Designing a small helical binder for an ARM repeat protein

The target is an ARM repeat-containing protein from Fibularhizoctonia psychrophila, possibly a single domain of it. Its site is a surface of helices and connecting loops that mixes hydrophobic and charged side chains.

Target sequence: MSSDLSSLLLASLHPASRKQAEQSLTALSVQPGFIGALLQLVLGEGTQDRSVRLSAGVYLKNVTKLRWEEDLNPIPDSDKVELRKALVPLMLLLSAPSDKTIRAQVAESISLIAELDFPERWPNFIDQLTTSFSPTDTTTNASVLDTARCIFATSRALVHSDALFSEIMTLLL

The starting binder has 76 residues and three helices: STRPGESPQERQSRIMARAALEVIRPGMKILRQNGATDEELREVGEKTVEAFGSPEMASKIADVFSYQTEIARAAQ

Here is the predicted structure of the unmutated complex.
Amino acid sequence: MSSDLSSLLLASLHPASRKQAEQSLTALSVQPGFIGALLQLVLGEGTQDRSVRLSAGVYLKNVTKLRWEEDLNPIPDSDKVELRKALVPLMLLLSAPSDKTIRAQVAESISLIAELDFPERWPNFIDQLTTSFSPTDTTTNASVLDTARCIFATSRALVHSDALFSEIMTLLL
Amino acid sequence: STRPGESPQERQSRIMARAALEVIRPGMKILRQNGATDEELREVGEKTVEAFGSPEMASKIADVFSYQTEIARAAQ
């Protein structure tokens, strides 16, 4: 799976092979275990190429954005369960500043999934984030805060309320 | 949970915005406890305000936050 997946992701970067590579990726993405293989590439285990890691992160984000509720090419339920368990730990493993661009794709994926699944299908989402703060690791803490701001930015446009404004003011003062 | 006149999309956005603030608040407390500078805390606050989506409120909040930073520096 992962070496075949790496080749398809690289092929999807080139216009001449993109359409065929994306069709093959879609076919793989409906099979259980695809998400696990994709996340391994994002983390960088078994790959040395940053282009593969970033392409995997972008594919992950696009799948969550476009296919989370898709009937034609559904993401397997077992892979959705894996994503809800693994994405916050993965984001933390990508806390190094050199991984910021790849981590941003993971953070956006977290935000997109949580907007659909929290609280009913992802009830421990907030606990996953709040328990990730470290008393001593400022790099990890910055990653958690970046993700929280991504969640807020994704959600802010539809609601303005005095209660929400009051909480923002309390945070700042 | 459900508020009068609120669409399902508005409800979810409110829930998610509140969830993010529930993470940001303890995060800022930890940053302050670990010696984050006033500038670092201001940046977190300004980015949170920018995400709120009201330029008038963002300007007012940024002015208040900047004033508190100036007072803290003058007291040194």

Every structure and outcome here is computed, and none is a laboratory measurement. Each candidate changes the working design, the best binder so far, and is compared with it. Below, residues numbered 100 or higher belong to the target, and all others to the binder.

Q: Is the interaction with the target likely to be reinforced by A20G/F52V?

A: Yes, likely reinforced, and both changes enter the working design. Gly20 in helix 1 only grazes the target's Ile151 and Phe152, where alanine packed. In helix 2, Val52 keeps Ile168 but gives up the phenylalanine's contacts with Phe152 and Leu164. Smaller side chains may let the helices settle differently, since Pro26, Lys60 and Val64 gain contacts.

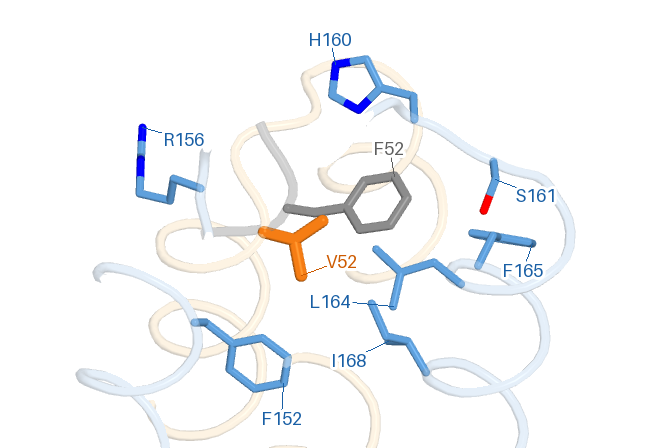
F52V near Phe152, Leu164 and Ile168, with the old side chain gray, the new one orange and target residues blue. Each close-up shows one of several predicted models, with close polar atoms joined by dashes; the text follows the consensus of the predictions, so the two can differ.

Q: Is predicted binding worse or better with R11Q?

A: Neither; it is about unchanged, and Arg11 stays. Glutamine loses this helix 1 position's salt bridge with the target's Glu120, which suggests that the charge pair contributes little here.

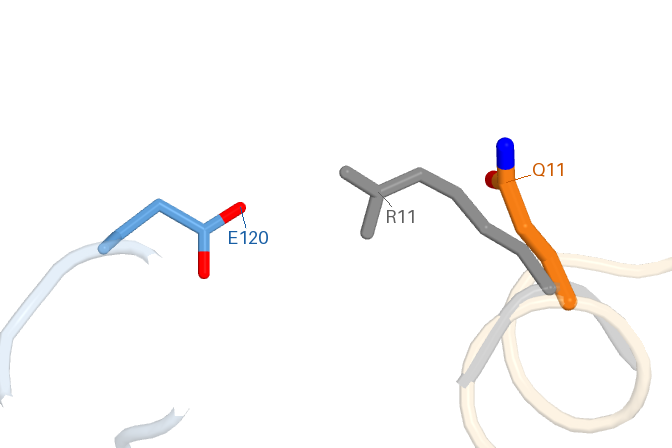
R11Q beside the target's Glu120.

Q: What is the predicted binding verdict on P26K/I61F?

A: Favorable: stronger binding is expected, and both changes are kept. Lys26 packs against the target's Thr130 and Phe133 as proline did, and probably suits helix 1 better by restoring a backbone hydrogen bond donor. In helix 3, Phe61 retains Leu172 and trades Ile168 for Met169 and Leu173, a hydrophobic patch suited to a ring. Either change could be responsible.

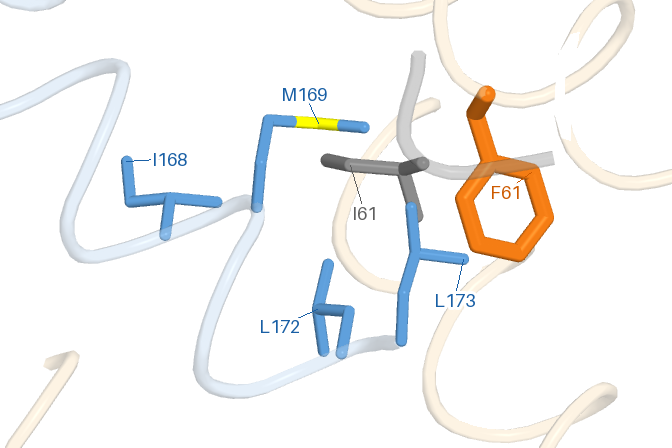
I61F with Ile168, Met169, Leu172 and Leu173.

Q: Is the L21I/V44W candidate predicted to be a poorer binder than the working design?

A: Yes, a poorer binder, so it is dropped. Ile21 in helix 1 keeps the target's Phe152 and Ile168 but loses Glu167. Trp44 in helix 2 presses on Leu145 and Arg149, which valine only brushed, while Ala51 loses Arg149. The bulky ring may crowd the interface, or isoleucine's branching may fit less well.

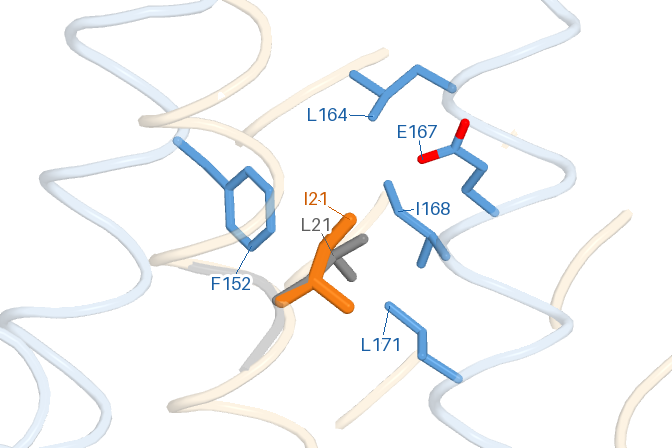
L21I with Phe152, Glu167 and Ile168.

Q: Is the interaction likely to be reinforced by E22K/I30V/A58P?

A: Yes, likely reinforced, and all three carry forward. In helix 1, Lys22 still lies against the target's Ile126 and Val30 against Phe133. Pro58 in helix 3, like alanine before it, has no lasting contact. Ala51 gains Phe152, but the contacts explain little. Lysine may suit the nearby acidic Asp127 better than glutamate does.

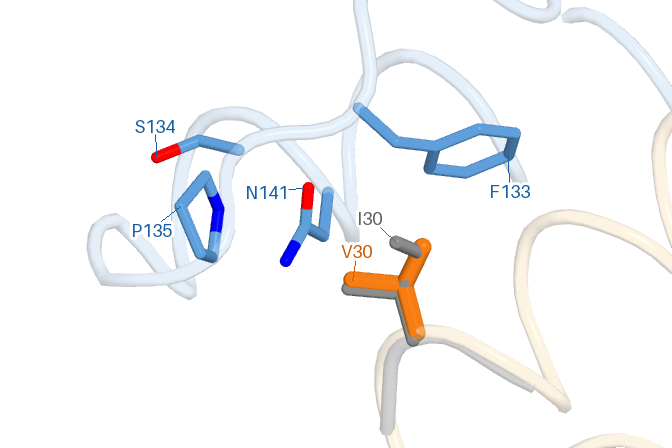
I30V near Phe133, Pro135 and Asn141.

Q: Is modelled binding worse or better with Q9K?

A: Neither; it is essentially unchanged, and Gln9 remains. Neither side chain engages the target from this spot in helix 1. A new salt bridge elsewhere, from Lys60 to Asp162, brings no evident net benefit.

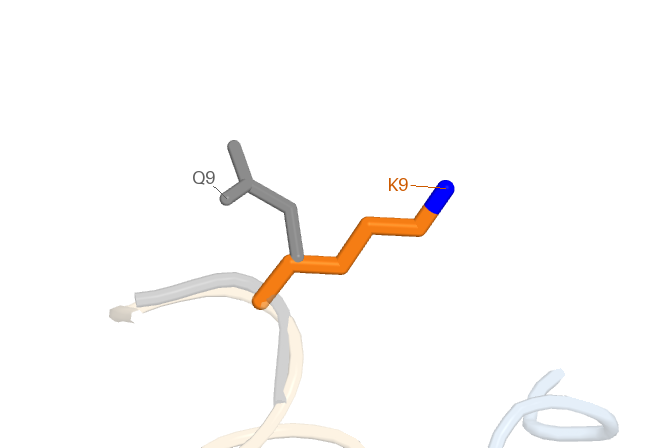
Q9K, with no target residue close enough to draw.

Q: What is the predicted binding verdict on Q68M?

A: Favorable: much stronger binding is expected, and Met68 joins the working design. Glutamine in helix 3 merely skimmed the target's Leu173, whereas methionine packs against Leu145 and the binder shifts its pose. Gln12 moves from Glu115 to Ala157, and Ser13 forms hydrogen bonds to the backbone of Ala157 and Val159. A flexible hydrophobic side chain suits a leucine partner, and it plausibly favors this whole new arrangement.

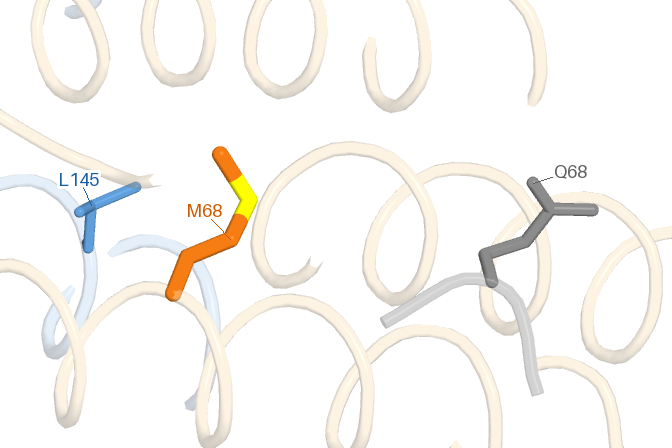
Q68M beside Leu145, with the old binder laid onto the new pose.

Q: Is R3Y/M16I/Q76D predicted to give a poorer binder than the working design?

A: Yes, a far poorer one, and it is discarded. In the opening loop, Tyr3 replaces a salt bridge to the target's Glu167 with a hydrogen bond and touches Ala163. Ile16 in helix 1 keeps Phe118 but trades Phe152 and Leu158 for Ala114, Glu115 and Ile151. At the tail, Asp76 loses glutamine's hydrogen bond to Thr139. The pose shifts and Ser13 releases Val159, though no single change can be blamed.

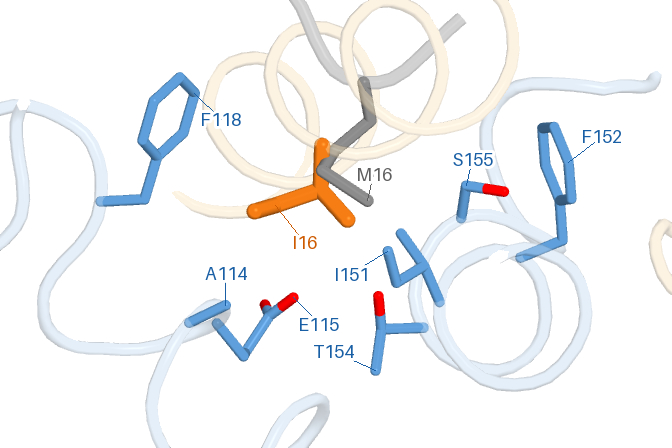
M16I with Ala114, Glu115, Phe118, Ile151 and Phe152.

Q: Is the interaction likely to be reinforced by A19G/Q33A/P55E?

A: No, likely left as is, so none is adopted. Gly19 gives up alanine's packing on the target's Phe118 and Ile126, while Val23 gains Leu129. Ala33, also in helix 1, loses a faint touch on Pro135, and the loop residue Glu55 brushes His160 as proline did. These contacts appear peripheral.

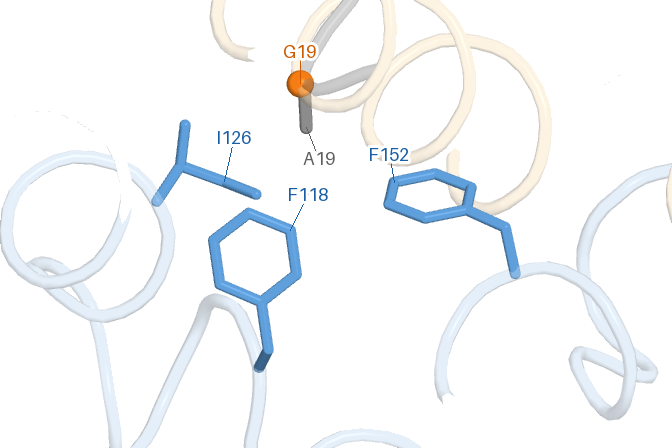
A19G with Phe118, Ile126 and Phe152.

Q: Is predicted binding worse or better with M16W/V30D?

A: Neither; it is about the same, and the working design stands. Trp16 keeps methionine's target partners, Phe118, Phe152 and Leu158, and spreads onto neighbors including Ile151 and Ala157. Further along helix 1, charged Asp30 loses valine's packing on Phe133, and Gln12 and Asn34 lose hydrogen bonds. Gains and losses may cancel.

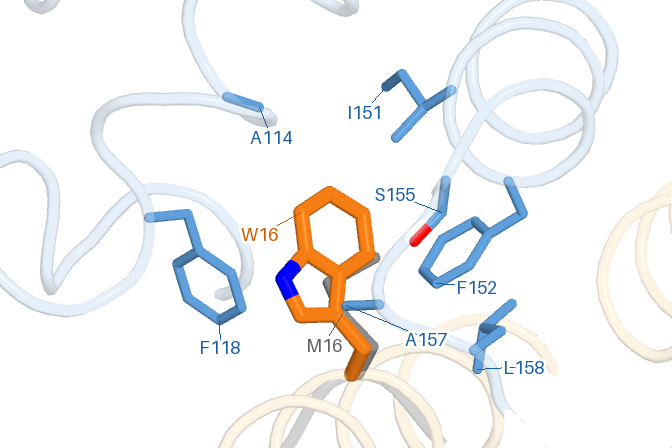
M16W with Phe118, Ile151, Phe152, Ala157 and Leu158.

Q: What is the predicted binding verdict on S13M/R25Y/A75T?

A: Unfavorable: much weaker binding is expected, and the candidate is set aside. In helix 1, Met13 packs on the target's Ala157 and Leu158 but loses serine's hydrogen bonds to the loop backbone. Tyr25 loses arginine's bond to the Leu171 backbone, and Thr75 in helix 3 loses a slight touch on Thr138. The pose shifts, taking Met16 off Phe118 and Phe152. The lost hydrogen bonds are a plausible cause, as they may hold helix 1 in register.

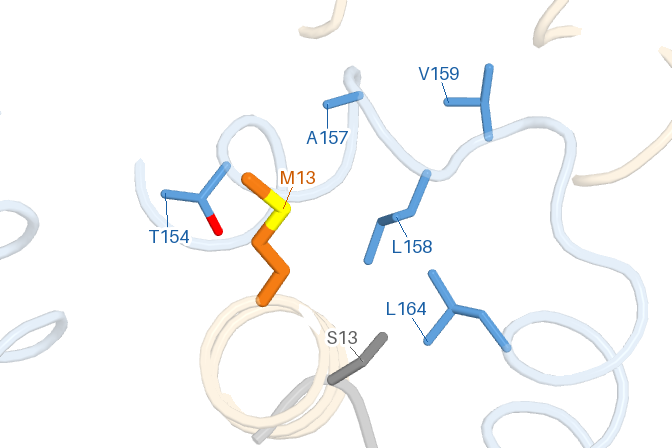
S13M beside Ala157, Leu158 and Val159.

Q: Is A19Y/K26Q predicted to give a poorer binder than the working design?

A: Yes, a poorer binder, and it is not kept. Gln26 preserves lysine's contacts with the target's Thr130 and Phe133. Tyr19 keeps Ile126, trades Phe118 for Phe125 and Phe152, and bonds to the Phe125 backbone. However, Met16, Ala17 and Val23 each lose a hydrophobic partner, so the large ring may be wedging helix 1 away.

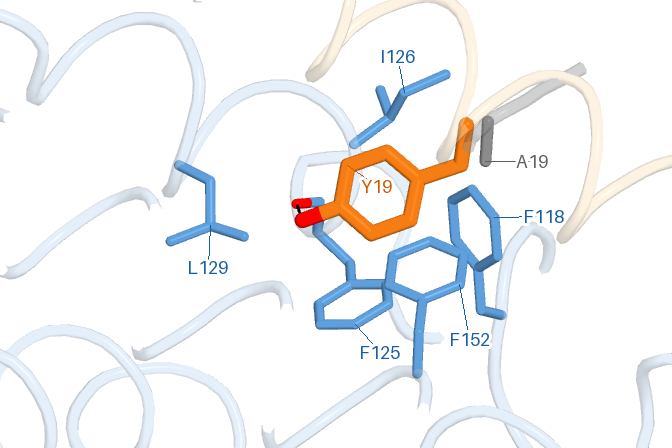
A19Y with Phe118, Phe125, Ile126 and Phe152.

Q: Is the interaction likely to be reinforced by K26Y/G53L?

A: No, likely left as is, and neither is retained. Tyr26 rests on the same target residues as lysine, Thr130 and Phe133. Leu53 in helix 2 packs on Phe165, which glycine only grazed. Both positions seem to accept bulk without profiting from it.

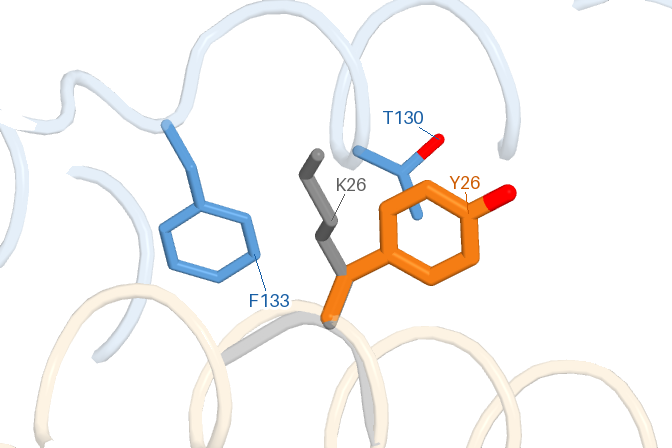
K26Y with Thr130 and Phe133.

Q: Is modelled binding worse or better with V52Q/G53A/P58A?

A: Much worse, so the working design is unchanged. Polar Gln52 touches the target's Phe152 but loses valine's packing on Phe165 and Ile168 and its backbone hydrogen bond to His160. Ala53 only skims Arg156. Pro58, which in the current pose sits against Ala153 and Leu158, gives way to an alanine with no stable contact. Ala17 and Val49 also lose partners, suggesting that the hydrophobic center of the interface loosens.

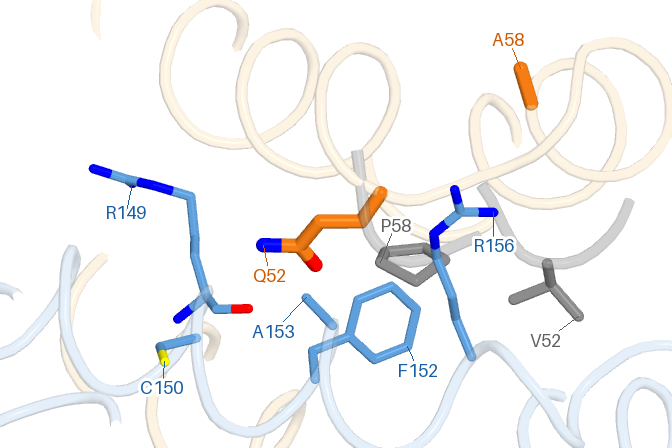
V52Q and P58A near Phe152, Ala153 and Arg156, with the old binder laid onto the new pose.

Q: What is the predicted binding verdict on A19G alone?

A: Indifferent: no real change is expected, and Ala19 stays. Glycine again gives up packing on the target's Phe118 and Ile126 while Val23 reaches Leu129. The alanine methyl group therefore looks dispensable.

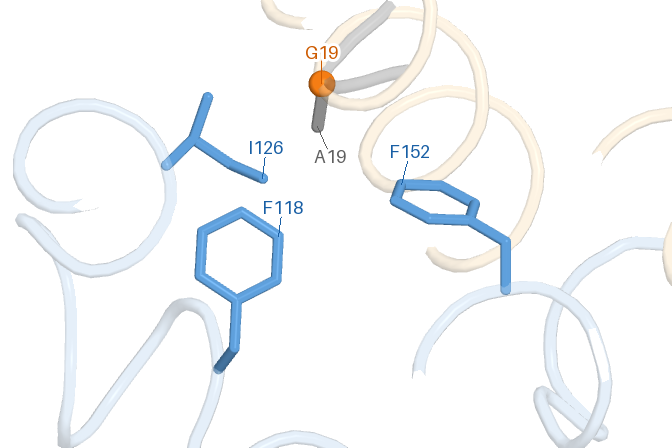
A19G near Phe118, Ile126 and Phe152.

Q: Is R73V predicted to give a poorer binder than the working design?

A: No, an equivalent binder, and Arg73 remains. Valine in helix 3 removes a positive charge near the target's Lys100 and Arg103 and just brushes Ala142. The apparent repulsion seems to cost little.

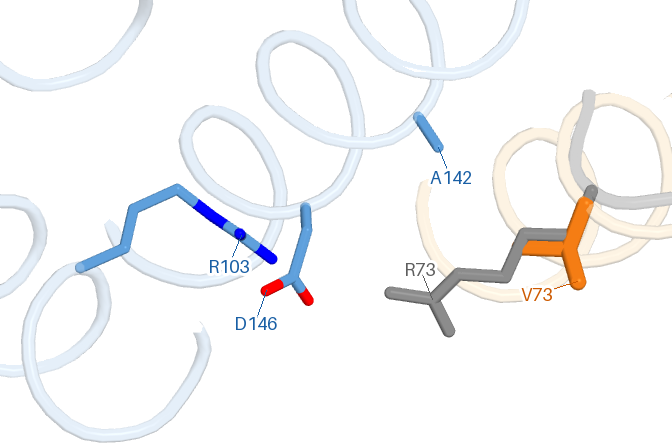
R73V with Arg103, Ala142 and Asp146.

The best design carries A20G/E22K/P26K/I30V/F52V/A58P/I61F/Q68M. It is predicted to bind far better than the start, with a confidently modelled interface.

Final sequence: STRPGESPQERQSRIMARAGLKVIRKGMKVLRQNGATDEELREVGEKTVEAVGSPEMPSKFADVFSYMTEIARAAQ

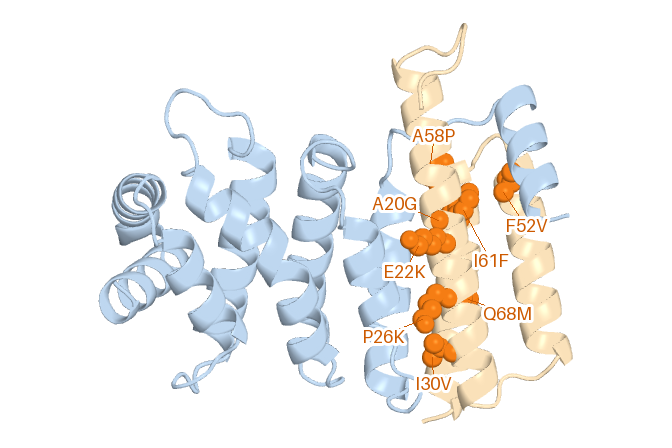
The final complex, with the target pale blue, the binder pale orange and side chains that differ from the start as orange spheres.

For this target, the predictions favor hydrophobic coverage from all three binder helices. The clearest single gain is methionine at 68, against the target's Leu145. In the resulting pose, Met16, Phe61 and Phe65 gather around Phe152, Pro58 meets Ala153 and Leu158, and Val52 covers Phe165 and Ile168. Val23 and Val30 pack on Phe133, and Lys22 pairs with Asp127.

The predictions also favor small residues at 19 and 20, and hydrogen bond donors at 13 and 25 facing the target's backbone, although only 19 is tested alone. Positions 9, 11 and 73 appear tolerant. They caution against large rings at 19 or 44, isoleucine at 16 or 21, methionine at 13 and glutamine at 52, each seen only alongside other changes. Added contact at one position is not expected to help if it displaces the rest of the interface.